The target is a toxin from Bifidobacterium, or possibly one domain of it. The site of interest is a largely hydrophobic stretch of β-strands with the helices and loops around them, and the binder is a minibinder of 65 residues.

Target sequence: MIECEESAYKHWLTQPQIDYVFQHPVAVFEVQSRRPGDRVMAVLGYPDEFRERPVELLVSQRSRKVFHAMDCREEWLYKFND

Starting binder sequence: MSAIERLMKLLDIFKRRLPGSTVEIFQKSEDTRIMRVKKGDLEIIRKILREENGGKIRIEIEELN

This is the structural model for those sequences.
């Protein structure tokens, strides 16, 4: 079970759904952080085996917690295709 | 350490040792990932992968210009 900040739950993803993304990541890459001295990783994937709902997670490297979890932004959807 | 934590650690290491590079990791299949690299050094990248990943996950490297 990956640790999440309270803000990660604002968009109706559950803990099991977030865990599924971490178990089956589609893409992982660094994104720009607004937090000084911290780095943020984006983890893209699906919240279940039906693979119908692309989602994005943002993870603080410093805290190792997910602080953002919601439907994948449009500019990153191409990363789910070959 | 979970697989995703290992991948995040790898990206952090690449950022520190190859600061001008861009590295993204994509899933190719259930057991194989593609690492896309821009402005990297393939020999250094392969060395880091050997040291940190240990061959547990098959990673194919794709160099971009």
């Amino acid at each position: 079970m990956i640790e999440c900040e309270e803000s990660a739950y604002k968009h109706w993803l559950t803990q099991p759904q977030i865990d599924y993304v971490f178990q089956h990541p589609v893409a992982v890459f660094e994104v720009q952080s607004r937090r000084p001295g911290d780095r943020v990783m984006a983890v893209l994937g699906y919240p279940d085996e039906f693979r119908e709902r692309p989602v994005e997670l943002l993870v603080s490297q410093r805290s190792r917690k997910v602080f953002h979890a919601m439907d994948c932004r449009e500019e990153w959807l191409y990363k789910f295709n070959d | 350490m979970s697989a995703i934590e290992r991948l995040m650690k790898l990206l952090d290491i690449f950022k520190r040792r190859l600061p001008g590079s861009t590295v993204e990791i994509f899933q190719k299949s259930e057991d194989t990932r593609i690492m896309r690299v821009k402005k990297g050094d393939l020999e250094i990248i392969r060395k880091i992968l050997r040291e940190e990943n240990g061959g547990k996950i098959r990673i194919e490297i794709e160099e971009l210009n």

The target's strands supply V26, A27, V28, F29, E30, M41, V43 and V59 to the site. Its helices supply F22, Q23 and K79, and its loops I2, P25, Q61 and D82.

All structures and outcomes here are computed predictions, untested by experiment. Each trial makes one mutation in the best binder so far, called the incumbent, and is compared with it. The first incumbent is the starting design, which cannot be placed on the target with confidence.

Trial 1 changes I to M at position 4, in the binder's first helix, replacing a branched side chain with a longer, flexible one. Without a reliable pose, the isoleucine has no assignable contacts. The predicted outcome for engagement of the target is essentially no change. The variant's placement is also uncertain, so there is no structural lesson to draw, and the starting design stays.

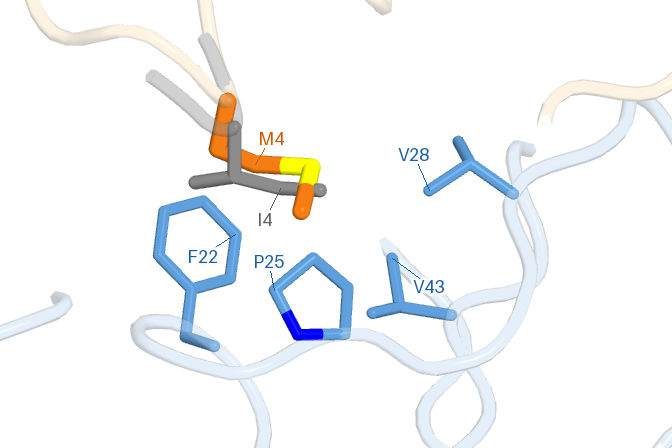
I to M at position 4 near target F22, P25, V28 and V43, with the old side chain gray, the new one orange and target residues blue. Here and below, any dashes link polar atoms that lie close in one sampled model; the discussion ignores those that don't recur across predictions.

Trial 2 tries R to V at position 33, in the binder's second strand, where the arginine's contacts are likewise unknown. Modelled binding rises, and this variant becomes the incumbent. The binder now has a defined pose, yet V33 makes no lasting contact with the target. Valine favors β-strands, so it may help indirectly by steadying the binder's fold.

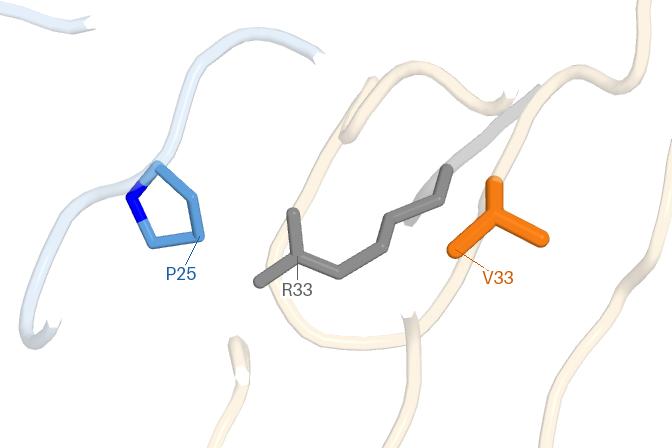
R to V at position 33, shown with target P25.

Trial 3 changes I to W at position 4. In the incumbent, this isoleucine rests against target F22, P25 and V43. Swapping in tryptophan is expected to leave a much weaker binder. No dependable pose remains, which suggests that the large indole ring does not fit where the helix meets the target, even though the patch is hydrophobic.

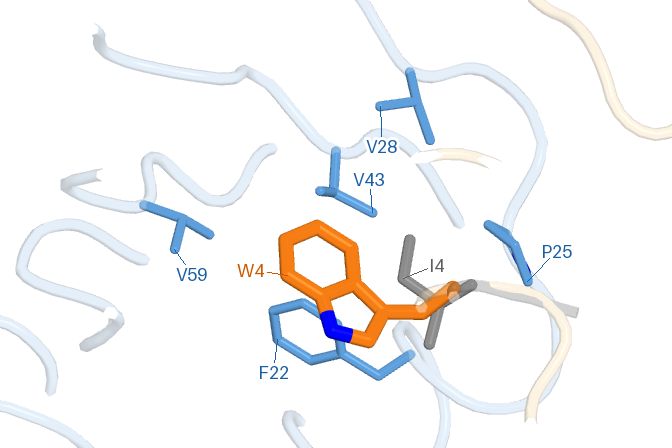
I to W at position 4, with target F22, P25, V28, V43 and V59.

Trial 4 changes L to F at position 11, further along the first helix, where leucine lies against target F29 and M41. The prediction is that this makes the design bind far worse. The variant cannot be placed reliably. Both residues are hydrophobic, so the likely problem is shape: a broad, rigid ring may not fit the space that leucine occupies.

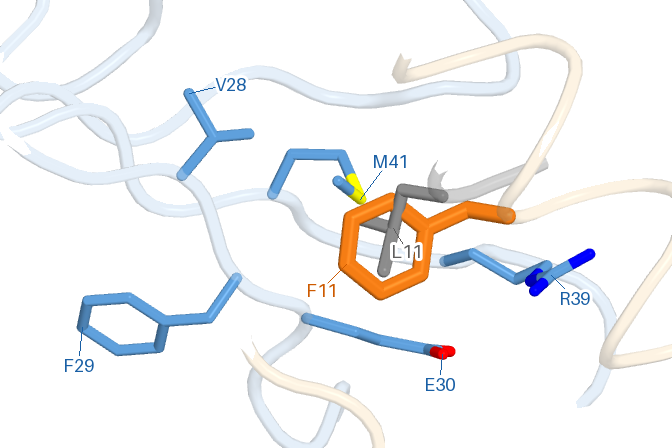
L to F at position 11, with target V28, F29, E30, R39 and M41.

Trial 5 changes K to F at position 15, a first-helix residue that leans on target E30. When introduced into this binder, the mutation severely impairs predicted binding. The pose becomes uncertain. A plausible reading is that an aromatic ring is a poor replacement for a flexible, positive side chain beside a glutamate.

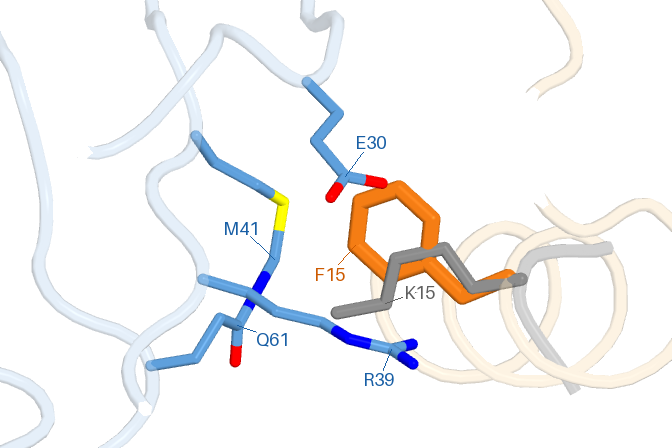
K to F at position 15, with the variant laid onto the earlier design's pose near target E30, R39, M41 and Q61.

Trial 6 changes E to I at position 51, in the binder's second helix, where glutamate has no persistent target partner. The computed outcome for engagement is a loss. Isoleucine has no such partner either, so the contacts do not explain the result. A β-branched residue may simply suit this helix less well.

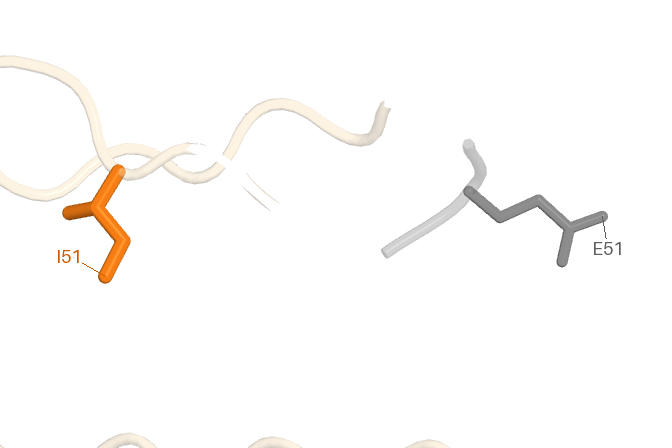
E to I at position 51, with the old binder laid onto the new pose and no target residue close enough to draw.

Trial 7 tries K to H at position 15, again replacing the lysine that touches target E30. Binding drops in the model. Histidine hydrogen-bonds to target R39 and packs against it, but the E30 contact is gone. Being shorter and mostly neutral, it probably cannot serve the glutamate as lysine does. A new hydrogen bond need not repay what a mutation removes.

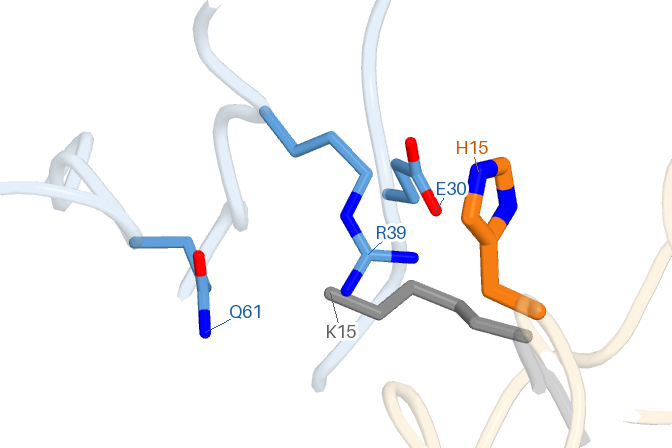
K to H at position 15, with target E30, R39 and Q61.

Trial 8 changes G to V at position 54, a binder loop residue with no stable contact across the interface. Swapping in valine is predicted to give a stronger binder, and the incumbent now carries both V33 and V54. The new valine does not engage the target either. It allows fewer backbone conformations than glycine and may stiffen the loop, though the contacts offer no explanation.

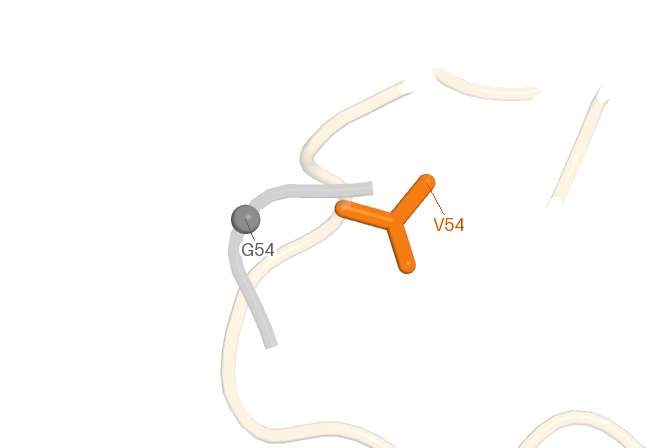
G to V at position 54, with no target residue near enough to show.

Trial 9 changes I to Q at position 25, in the binder's first strand, which forms a backbone hydrogen bond here with target V28. As modelled, the mutation makes the design bind far worse, and no trustworthy pose survives. Glutamine has the same backbone groups, so the effect is presumably indirect: the hydrophobic, β-branched isoleucine may hold the strand in position for pairing.

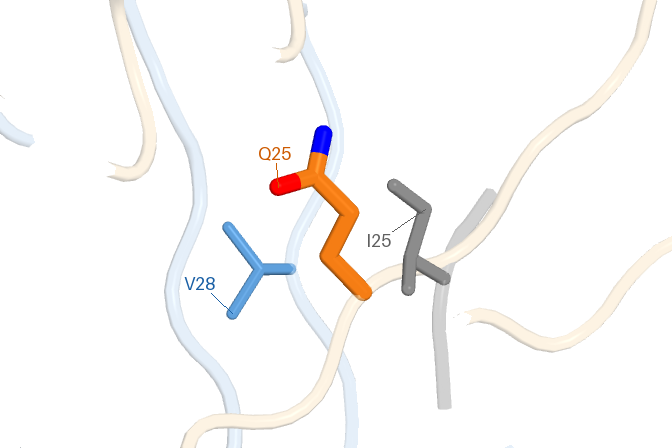
I to Q at position 25, beside target V28.

Trial 10 repeats I to M at position 4, now in an incumbent whose isoleucine contacts target F22, P25 and V43. In this background, the mutation impairs predicted binding. Methionine keeps those partners and also reaches target V28, so touching more of the target is no guarantee of a better fit. Its length may hinder the seating of the helix, a cost that could have gone unseen in trial 1, when neither design had a clear pose.

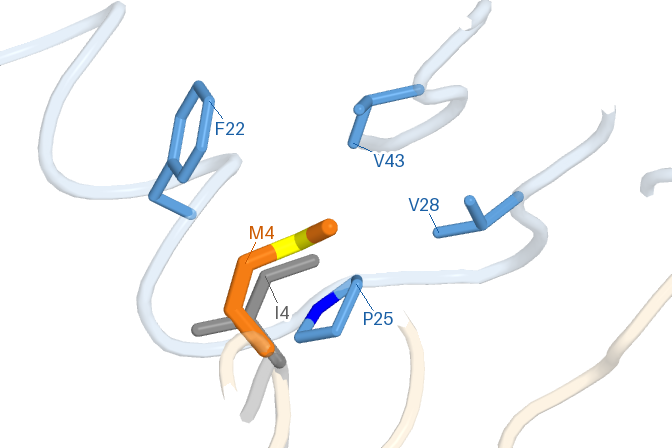
I to M at position 4, with target F22, P25, V28 and V43.

Trial 11 changes M to Y at position 8, where the binder's first helix meets target M41. The predicted outcome is a loss of engagement. Tyrosine retains M41 and adds target V28 and V43. Its rigid ring may adapt to this surface less well than methionine, or its hydroxyl may be poorly accommodated among nonpolar neighbors.

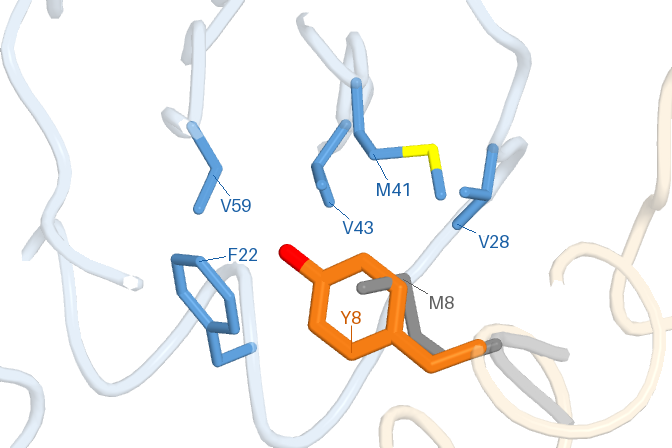
M to Y at position 8, with target F22, V28, M41, V43 and V59.

Trial 12 tries L to I at position 11, exchanging the leucine on target F29 and M41 for its isomer. Computed binding falls sharply. Isoleucine still touches M41 but loses F29. Moving the branch closer to the backbone changes the side chain's shape and lowers its helix propensity. Taken with the phenylalanine result, this suggests that hydrophobicity alone is insufficient here.

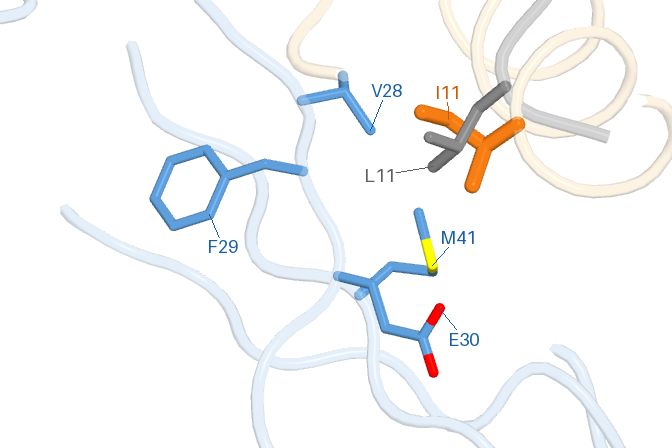
L to I at position 11, with target V28, F29, E30 and M41.

Trial 13 changes Q to Y at position 27, where the binder's first strand shares a backbone hydrogen bond with target V26. Putting in tyrosine is expected to leave a far weaker binder. The complex is too uncertain for new contacts to be read. The bulky ring may disturb the close approach that strand pairing requires.

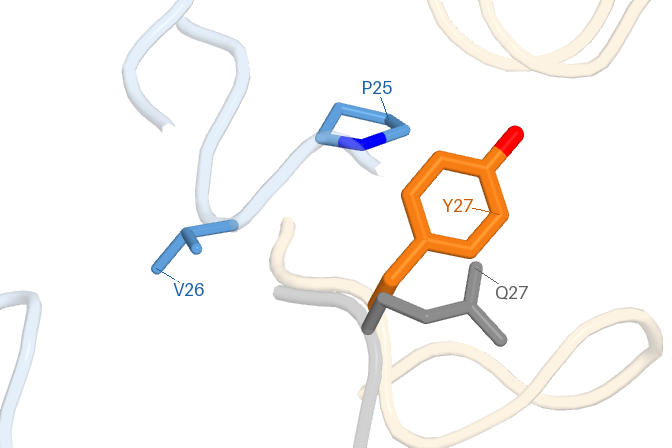
Q to Y at position 27, with target P25 and V26.

Trial 14 changes K to R at position 15, the binder's contact with target E30. The design is predicted to bind about as before, so lysine stays. Arginine packs against E30 and forms a salt bridge with it, but also touches target R39, bringing like charges together. Attraction and repulsion may roughly cancel. Of the residues tried here, the long, positive ones fare best.

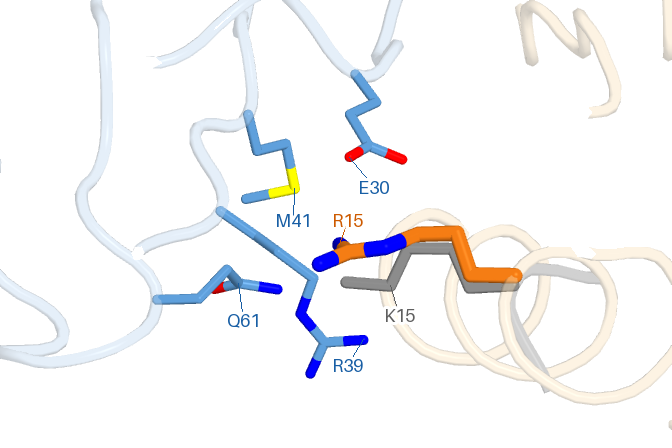
K to R at position 15, with target E30, R39, M41 and Q61.

Trial 15 changes L to K at position 11, where the incumbent's leucine sits on target F29 and M41. Once introduced, the mutation greatly impairs modelled binding, and the binder has no well-defined placement. Burying a charge against these nonpolar side chains would cost lysine its hydration, which is the likely reason.

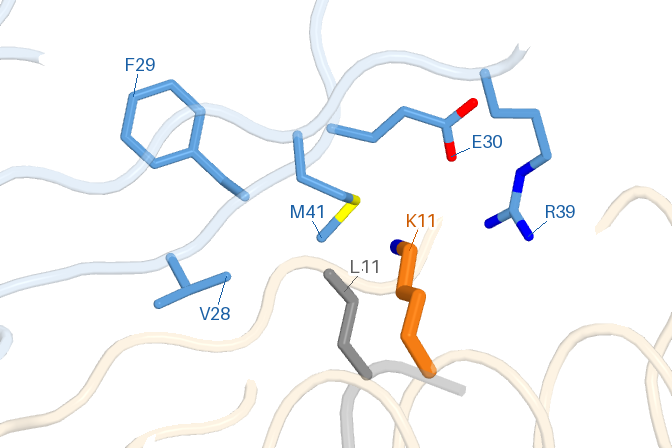
L to K at position 11, with target V28, F29, E30, R39 and M41.

Trial 16 changes I to A at position 4, cutting the side chain that touches target F22, P25 and V43 down to a methyl group. The predicted outcome for engagement is a large improvement, and A4 joins V33 and V54 in the incumbent.

Alanine gives up V43, keeps F22 and P25, and forms a backbone hydrogen bond with F22. Its binder neighbors gain too: A3 also hydrogen-bonds to the F22 backbone, while S2 and E5 pack against that residue. The small side chain probably lets the start of the helix settle closer to the target, which would also account for the losses with tryptophan and, in trial 10, methionine.

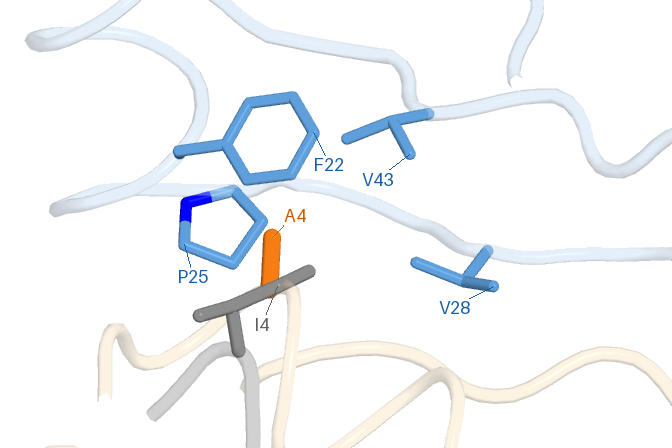
I to A at position 4, with target F22, P25, V28 and V43.

Trial 17 tries E to D at position 24, in the binder's first strand. The glutamate lies against target F29 and forms a salt bridge with target K79. Binding holds about steady in the model, and the incumbent is retained. Aspartate keeps both interactions, so a shorter acidic side chain apparently reaches far enough.

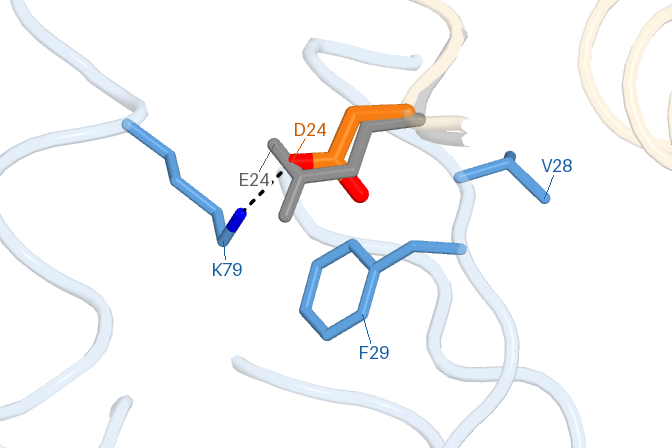
E to D at position 24, with target V28, F29 and K79.

Trial 18 changes R to K at position 36, in the binder's second strand, where arginine only grazes target D82. Swapping in lysine is expected to leave a roughly equal binder, so arginine stays. Lysine makes no consistent target contact, suggesting that the brush with D82 contributes little.

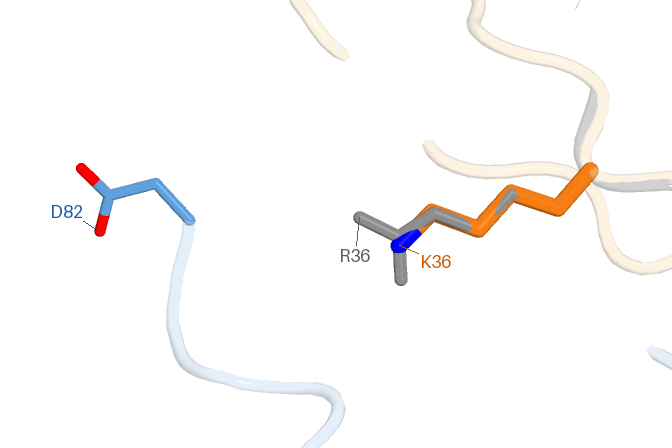
R to K at position 36, with target D82.

The best design overall is the variant from trial 16, carrying I to A at position 4, R to V at position 33 and G to V at position 54. It is predicted to bind far better than the start, and its interface is modelled with confidence.

Final binder sequence: MSAAERLMKLLDIFKRRLPGSTVEIFQKSEDTVIMRVKKGDLEIIRKILREENVGKIRIEIEELN

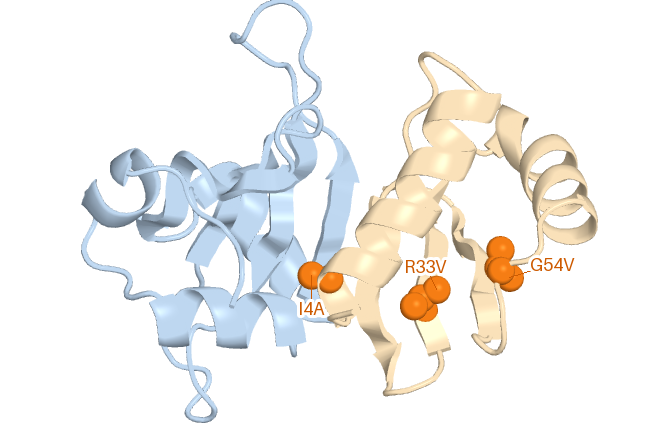
The whole final complex, with the target pale blue, the binder pale orange and the side chains that differ from the start as orange spheres.

For this target, the predictions favor a binder that presents a helix and a strand together. The helix begins close to target F22 and P25, where a small residue at position 4 appears to let binder A3 and A4 hydrogen-bond to the F22 backbone. Hydrophobic side chains follow: binder L7 covers target P25 and V28, binder M8 covers target F22, V28, M41 and V59, and binder L11 covers target V28, F29 and M41. Position 15 favors lysine or arginine, either of which can form a salt bridge with target E30.

Along the strand, binder I25 and Q27 pair through their backbones with target V28 and V26, while binder F26 rests on target A27 and K79. Position 24 accepts either acidic residue opposite target K79. Valines at binder positions 33 and 54 are also favored, possibly because they support the fold.

The predictions argue against bulk at position 4, tyrosine at 8 or 27, glutamine at 25, isoleucine at 51 and loss of the positive charge at 15. At position 11 they favor keeping leucine, since even its isomer is predicted to bind far worse.